Designing a minibinder against the chaperone NapD

A tyrosine stands out on one strand of the target, the chaperone NapD from Gammaproteobacteria, offering a broad ring tipped with a hydroxyl. The site around it is mostly sheet, and mixes nonpolar side chains with polar and charged ones.

Target sequence: MNEYHVCGVLLMSRPEHVASVSAKIATMPGVELHANDGGRMVVTVEGAAYADCADTMNTLATLDGVASSSLVYHQIDNESQPEESQQ

Starting binder, 92 residues: SLKFVLQAIRVILMLIKRFLKRVGGKKLLKKAKKLEKKVNKILKNFDDDSKKDRKKAIKFAKKFDKFSEELMKNYPEVKPPASAEEIYNLSN

Every structure and every effect on binding here is a prediction model's guess, presumably a reasonable one, and none is measured.

At the start, the binder's first helix lies across the sheet. Its Phe4 rests among target Leu10, Met12, Arg40, Met41 and Val42, while its Ile12, Leu15 and Ile16 gather around that tyrosine, Tyr73. Binder Arg18 and Arg22 form salt bridges with target Glu46 and Asp77, respectively. A strand, the loop after it and the fourth helix supply the binder's other contacts. Each variant is made from the best design so far, the incumbent, and compared with it.

1. The interaction made by the variant with Val23 to Asn and Ser91 to Trp is predicted to lose strength against the incumbent. In the binder's fourth helix, Ser91 touches target Met12, and the tryptophan extends to Leu10 and Leu11 as well. In the first helix, Asn23 grazes target Asp77, where valine had no steady partner. Binder Ala8 gains target Leu10, but binder Leu90 loses it and Phe4 loses target Met12. The large ring may displace its neighbours, though either substitution could be responsible. Neither is kept.

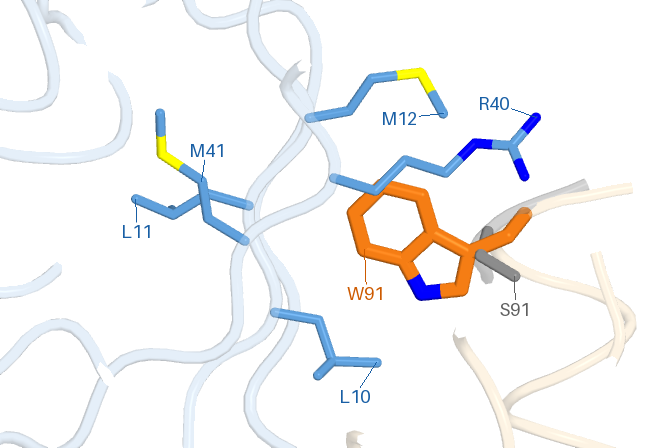
Binder Ser91 to Trp, with the old side chain gray, the new one orange, and target Leu10, Leu11, Met12, Arg40 and Met41 blue. In every panel, a dashed line is a polar contact in that particular model; the text follows the consensus of the predictions, so the two can differ.

2. The Gln7 to Leu variant is predicted to bind more strongly. Both side chains reach from the first helix to target Ala35, so the contacts alone do not explain the gain. Plausibly, a hydrocarbon suits the alanine's methyl group better than an amide that must give up water to lie there. Leu7 is carried forward.

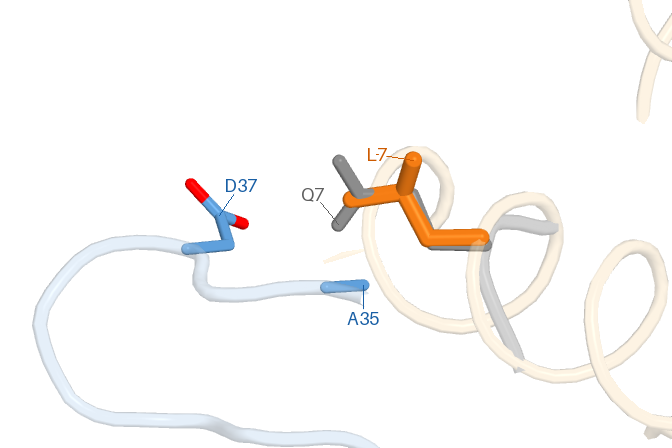
Binder Gln7 to Leu, beside target Ala35 and Asp37.

3. The change is Gly24 to Glu with Glu77 to Ser, and the binder's modelled hold is about as tight as before. Both positions are in loops, and position 24 has no steady target contact with either residue. Binder Glu77 only brushes target Gln75 and Ile76, whereas Ser77 makes a main-chain hydrogen bond with Ile76. Such a bond replaces bonds to water, which may be why it brings no evident benefit. The incumbent stays.

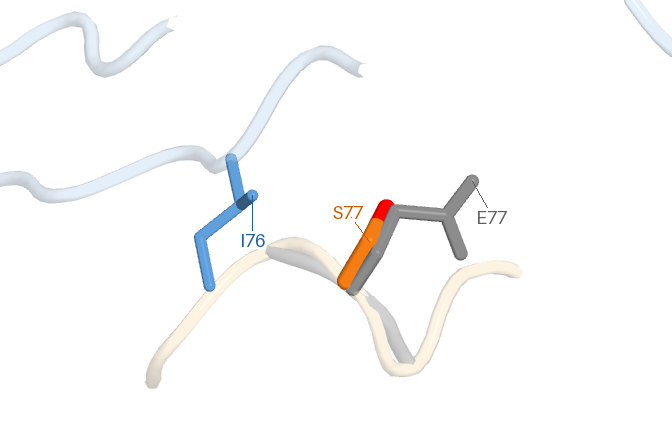
Binder Glu77 to Ser, beside target Ile76.

4. On this prediction, Ile16 to Trp would make binding weaker. This first-helix position keeps its contact with target Tyr73 and adds a hydrogen bond to it. However, binder Pro81 loses Tyr73, binder Ile12 loses target Val72, and binder Ser1 loses its hydrogen bond to target Asp37. The indole seems too bulky for a space that other side chains share, and Ile16 remains.

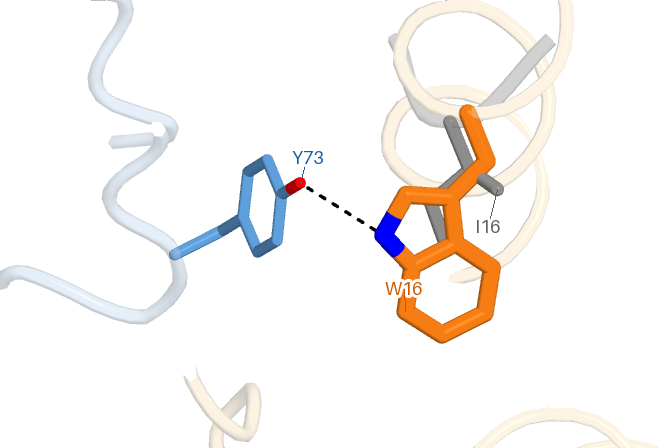
Binder Ile16 to Trp, with target Tyr73.

5. As a result of Phe4 to Ser, predicted affinity toward the target is lost. Near the start of the first helix, phenylalanine spans target Leu10, Met12, Arg40, Met41 and Val42, while serine reaches only Arg40. Binder Leu90 also loses target Leu10. New contacts from binder Lys3 to target Asp37 and binder Ile87 to target Val72 do not compensate, presumably because a small polar side chain leaves a largely greasy patch uncovered. Phe4 is retained.

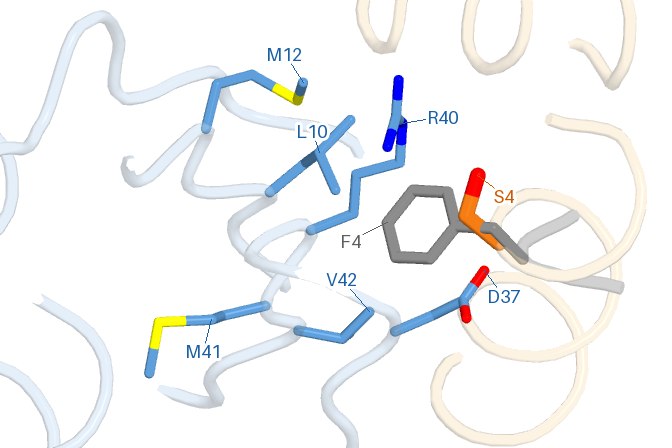
Binder Phe4 to Ser, among target Leu10, Met12, Asp37, Arg40, Met41 and Val42.

6. The interaction made by the Pro80 to Phe variant is computed to gain strength over the incumbent. In the binder's strand, proline has no steady contact, but phenylalanine lies against target Tyr73. Binder Pro81 gains target Leu71 and Val72, and binder Ile87 gains target Leu10. In exchange, target Val72 loses its contact with binder Ile12 and its backbone hydrogen bond with binder Ala82, and binder Lys79 no longer leans on target His74. Covering more of the tyrosine appears to outweigh these losses. Phe80 joins the incumbent.

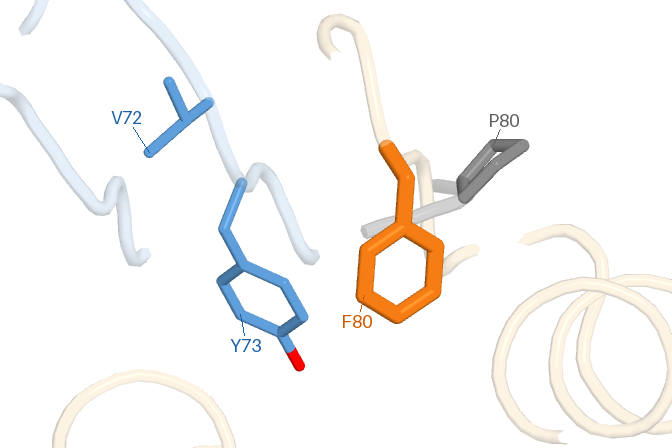
Binder Pro80 to Phe, with target Val72 and Tyr73.

7. The Pro81 to Leu variant is expected to bind about as strongly. This loop residue keeps target Leu71 and Val72 but gives up Tyr73, and binder Ile87 slips from Val72. Leucine, which has the backbone NH that proline lacks, adds a main-chain hydrogen bond with Val72. The gains and losses may simply cancel, and the substitution is not adopted.

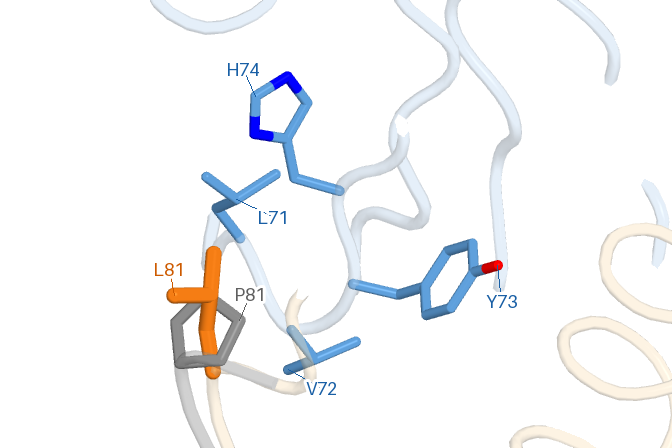
Binder Pro81 to Leu, alongside target Leu71, Val72, Tyr73 and His74.

8. The change is Arg22 to His with Pro81 to Tyr, and the binder's predicted hold is tighter. In the first helix, position 22 trades a salt bridge with target Asp77 for a hydrogen bond to the backbone of target Asn78 and a contact with Ser80. Binder Tyr81 keeps proline's contacts with target Leu71, Val72 and Tyr73, adds His74, and bonds backbone to backbone with Val72, although binder Ile87 loses that valine. Tyrosine thus offers the bond that leucine made together with wider coverage. This is a plausible source of the gain, but His22 cannot be separated from it. Both are carried forward.

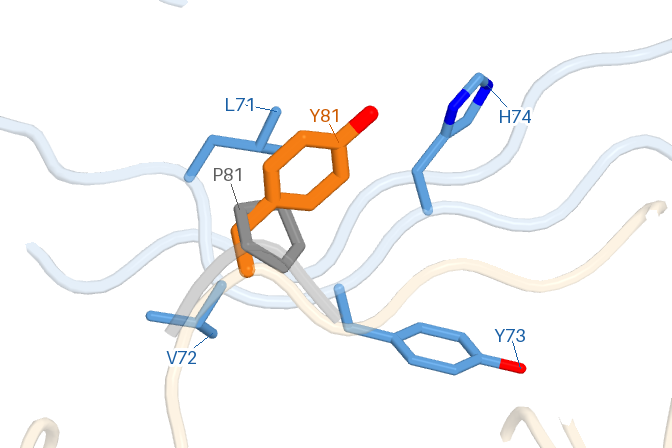
Binder Pro81 to Tyr, alongside target Leu71, Val72, Tyr73 and His74.

9. As a result of His22 to Arg and Tyr81 to Asp, computed affinity is lost. Binder Arg22 recovers its salt bridge with target Asp77 in place of the histidine's contacts. Binder Asp81 keeps target Leu71 and Val72 and the main-chain bond, but now hydrogen-bonds to the backbone of Tyr73 and His74 instead of lying against them. Target Val72 also regains its bond with binder Ala82 and its contact with binder Ile87. Extra hydrogen bonds may not repay the removal of a ring and the partial burial of a charge, though the paired substitutions again obscure the cause. The incumbent stands.

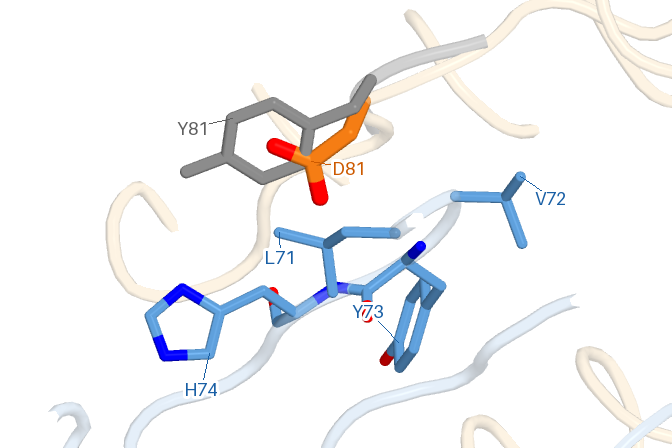
Binder Tyr81 to Asp, alongside target Leu71, Val72, Tyr73 and His74.

10. On this prediction, Ala8 to Leu would weaken binding. From the first helix, alanine just reaches target Leu10 and Val42, and leucine meets both fully, along with Val72. Yet binder Phe4 loses target Met12 and binder Ile87 loses Leu10, while binder Ser91 picks up target Arg40. Filling an apparent gap probably disturbs the packing around it. Ala8 stays.

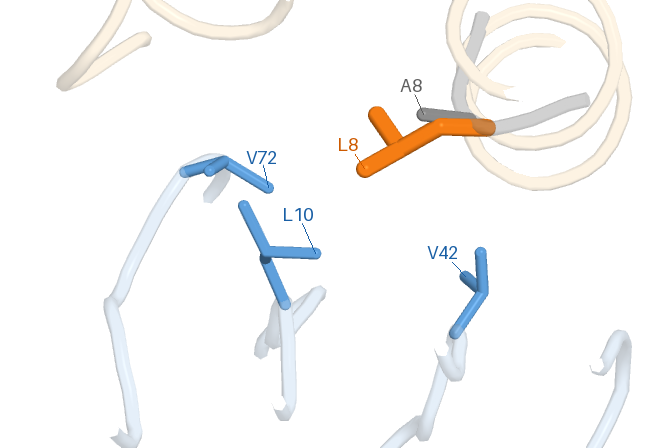
Binder Ala8 to Leu, with target Leu10, Val42 and Val72.

11. The interaction made by the Phe80 to Pro variant is predicted to lose a great deal of strength. Proline only skims target Val72 and Tyr73, where the ring sat against the tyrosine. Binder Ala82 regains its backbone bond with Val72, and binder His22 loses its bond to target Asn78. The reversal supports the reading of variant 6, that this strand position needs a side chain able to cover Tyr73. Proline's constrained backbone may add to the cost. Phe80 is kept.

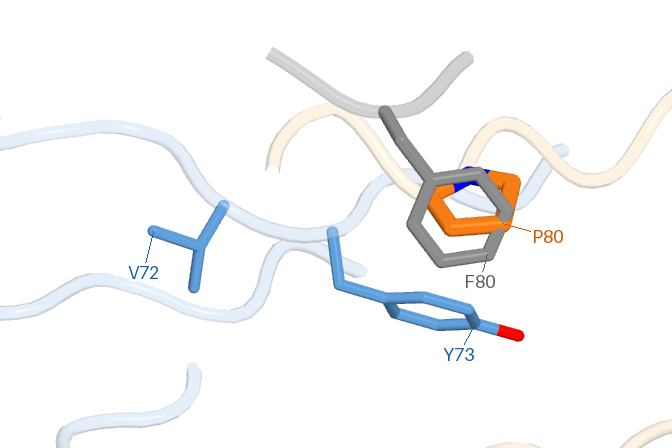
Binder Phe80 to Pro, with target Val72 and Tyr73.

12. The variant with Met14 to Asn and Arg18 to Ser is predicted to bind about as strongly. The first helix gives up the methionine's contact with target His34 and the arginine's salt bridges with target Glu46 and Asp77, and neither new residue finds a steady partner. These interactions may contribute little, as is common where water competes for charged groups. The incumbent is unchanged.

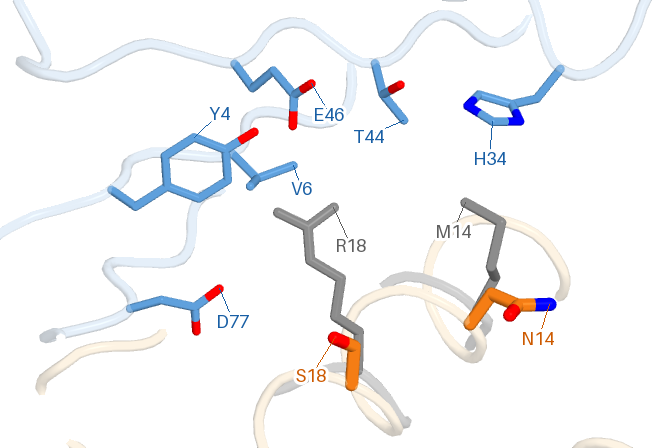
Binder Arg18 to Ser and Met14 to Asn, with target Tyr4, Val6, His34, Thr44, Glu46 and Asp77.

13. The change is Phe19 to Gly, and the binder's expected hold is looser. The ring rests on target Gln75, which glycine scarcely reaches, and binder His22 loses its hydrogen bond to target Asn78. Lost surface is a likely cause, and glycine's flexibility may also destabilize the first helix. Phe19 remains.

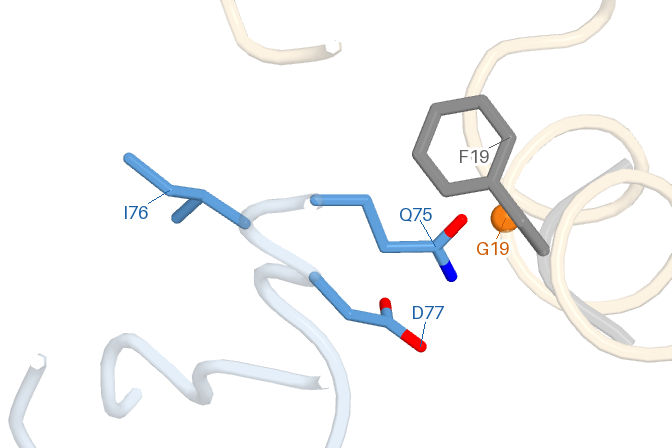
Binder Phe19 to Gly, near target Gln75, Ile76 and Asp77.

14. On this prediction, Phe80 to Leu would make little difference to binding. Leucine still lies against target Tyr73, suggesting that nonpolar bulk serves here without aromaticity. Binder His22 gains a contact with target Asp77 and loses its bond to Asn78, so losing that bond is unlikely by itself to explain variants 11 and 13. The incumbent keeps Phe80.

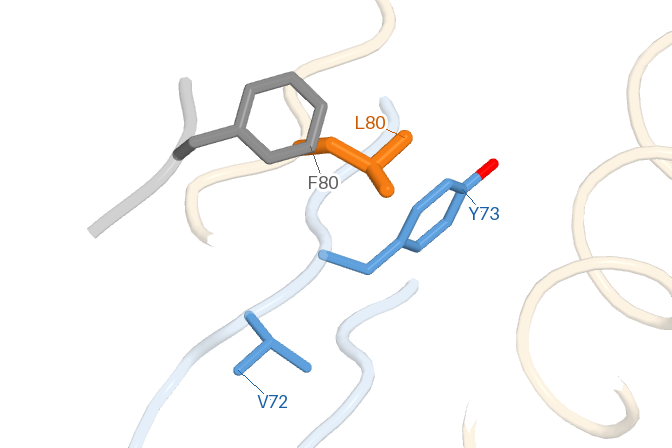
Binder Phe80 to Leu, with target Val72 and Tyr73.

15. As a result of Leu7 to Tyr and Phe80 to Trp, modelled affinity is lost. Binder Leu7 by now only brushes target Ala35 and Asp37, and tyrosine meets both more fully. Binder Trp80 adds target Val72 to Tyr73. Elsewhere, binder Glu77 stops resting on target Ile76 and binder Leu90 leaves target Leu10. One or both larger rings may unsettle the surrounding fit, and neither is kept.

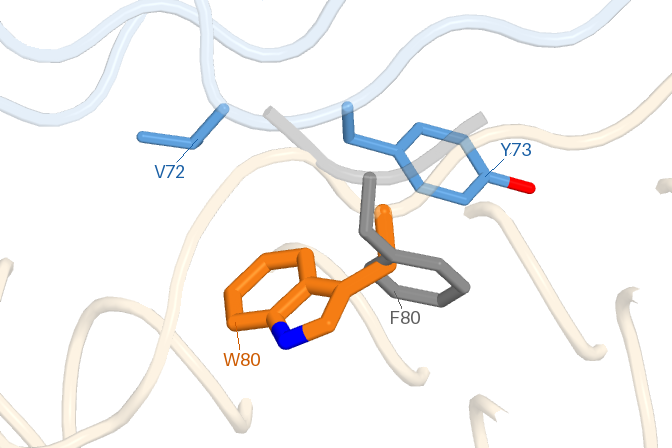
Binder Phe80 to Trp, with target Val72 and Tyr73.

16. The interaction made by the variant with Val11 to Thr and Phe80 to Leu roughly keeps the incumbent's predicted strength. In the first helix, threonine preserves valine's contacts with target His34 and Val42, probably because the two share a branched shape. Binder Leu80 again covers target Tyr73. Binder Glu77 stops resting on target Ile76, without evident cost. The incumbent stays.

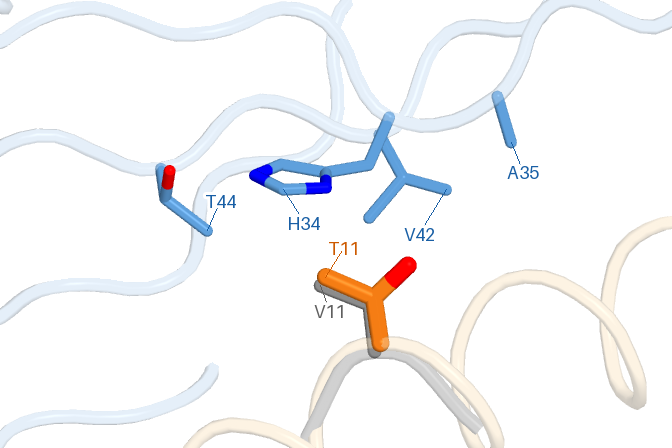
Binder Val11 to Thr, among target His34, Ala35, Val42 and Thr44.

17. The Glu77 to Leu variant is expected to bind about as strongly. Either loop residue lies against target Ile76 and shares a main-chain hydrogen bond with it. Serine made that bond too, so the side chain's identity seems to matter little here. Glu77 is retained.

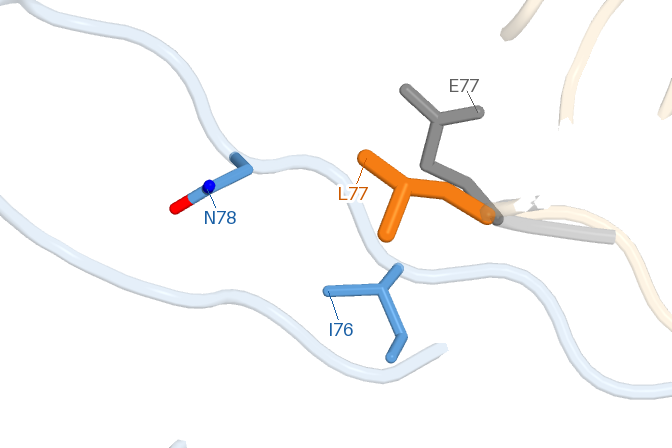
Binder Glu77 to Leu, beside target Ile76 and Asn78.

The best design overall is variant 8, which carries Gln7 to Leu, Arg22 to His, Pro80 to Phe and Pro81 to Tyr. It is predicted to bind far better than the starting design, and its interface is modelled with confidence.

Final sequence: SLKFVLLAIRVILMLIKRFLKHVGGKKLLKKAKKLEKKVNKILKNFDDDSKKDRKKAIKFAKKFDKFSEELMKNYPEVKFYASAEEIYNLSN

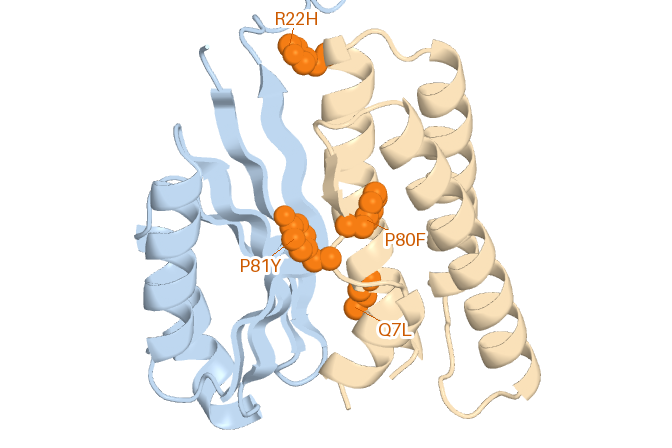
The whole final complex, with the target pale blue, the binder pale orange, and side chains that differ from the start as orange spheres.

The predictions favor a binder that surrounds target Tyr73 with well-fitted nonpolar side chains. Binder Ile12, Leu15 and Ile16 approach from the helix, and the strand needs a residue such as phenylalanine or leucine at position 80. They also favor binder Phe4 over the patch around target Leu10 and Met12, binder Phe19 against target Gln75, and leucine over glutamine at position 7. Binder Tyr81 and His22 are favored as a pair. There appears to be more freedom at binder positions 14, 18 and 77, and position 11 accepts valine or threonine.

On the same evidence, the things to avoid in the binder are proline at position 80 above all, very small residues at 4 and 19, and added bulk at 8 and 16. Tryptophan at 80 or 91 and tyrosine at 7 are suspect, although each appears only alongside another substitution. In these models, a new contact is worth having only when it outweighs the packing it displaces.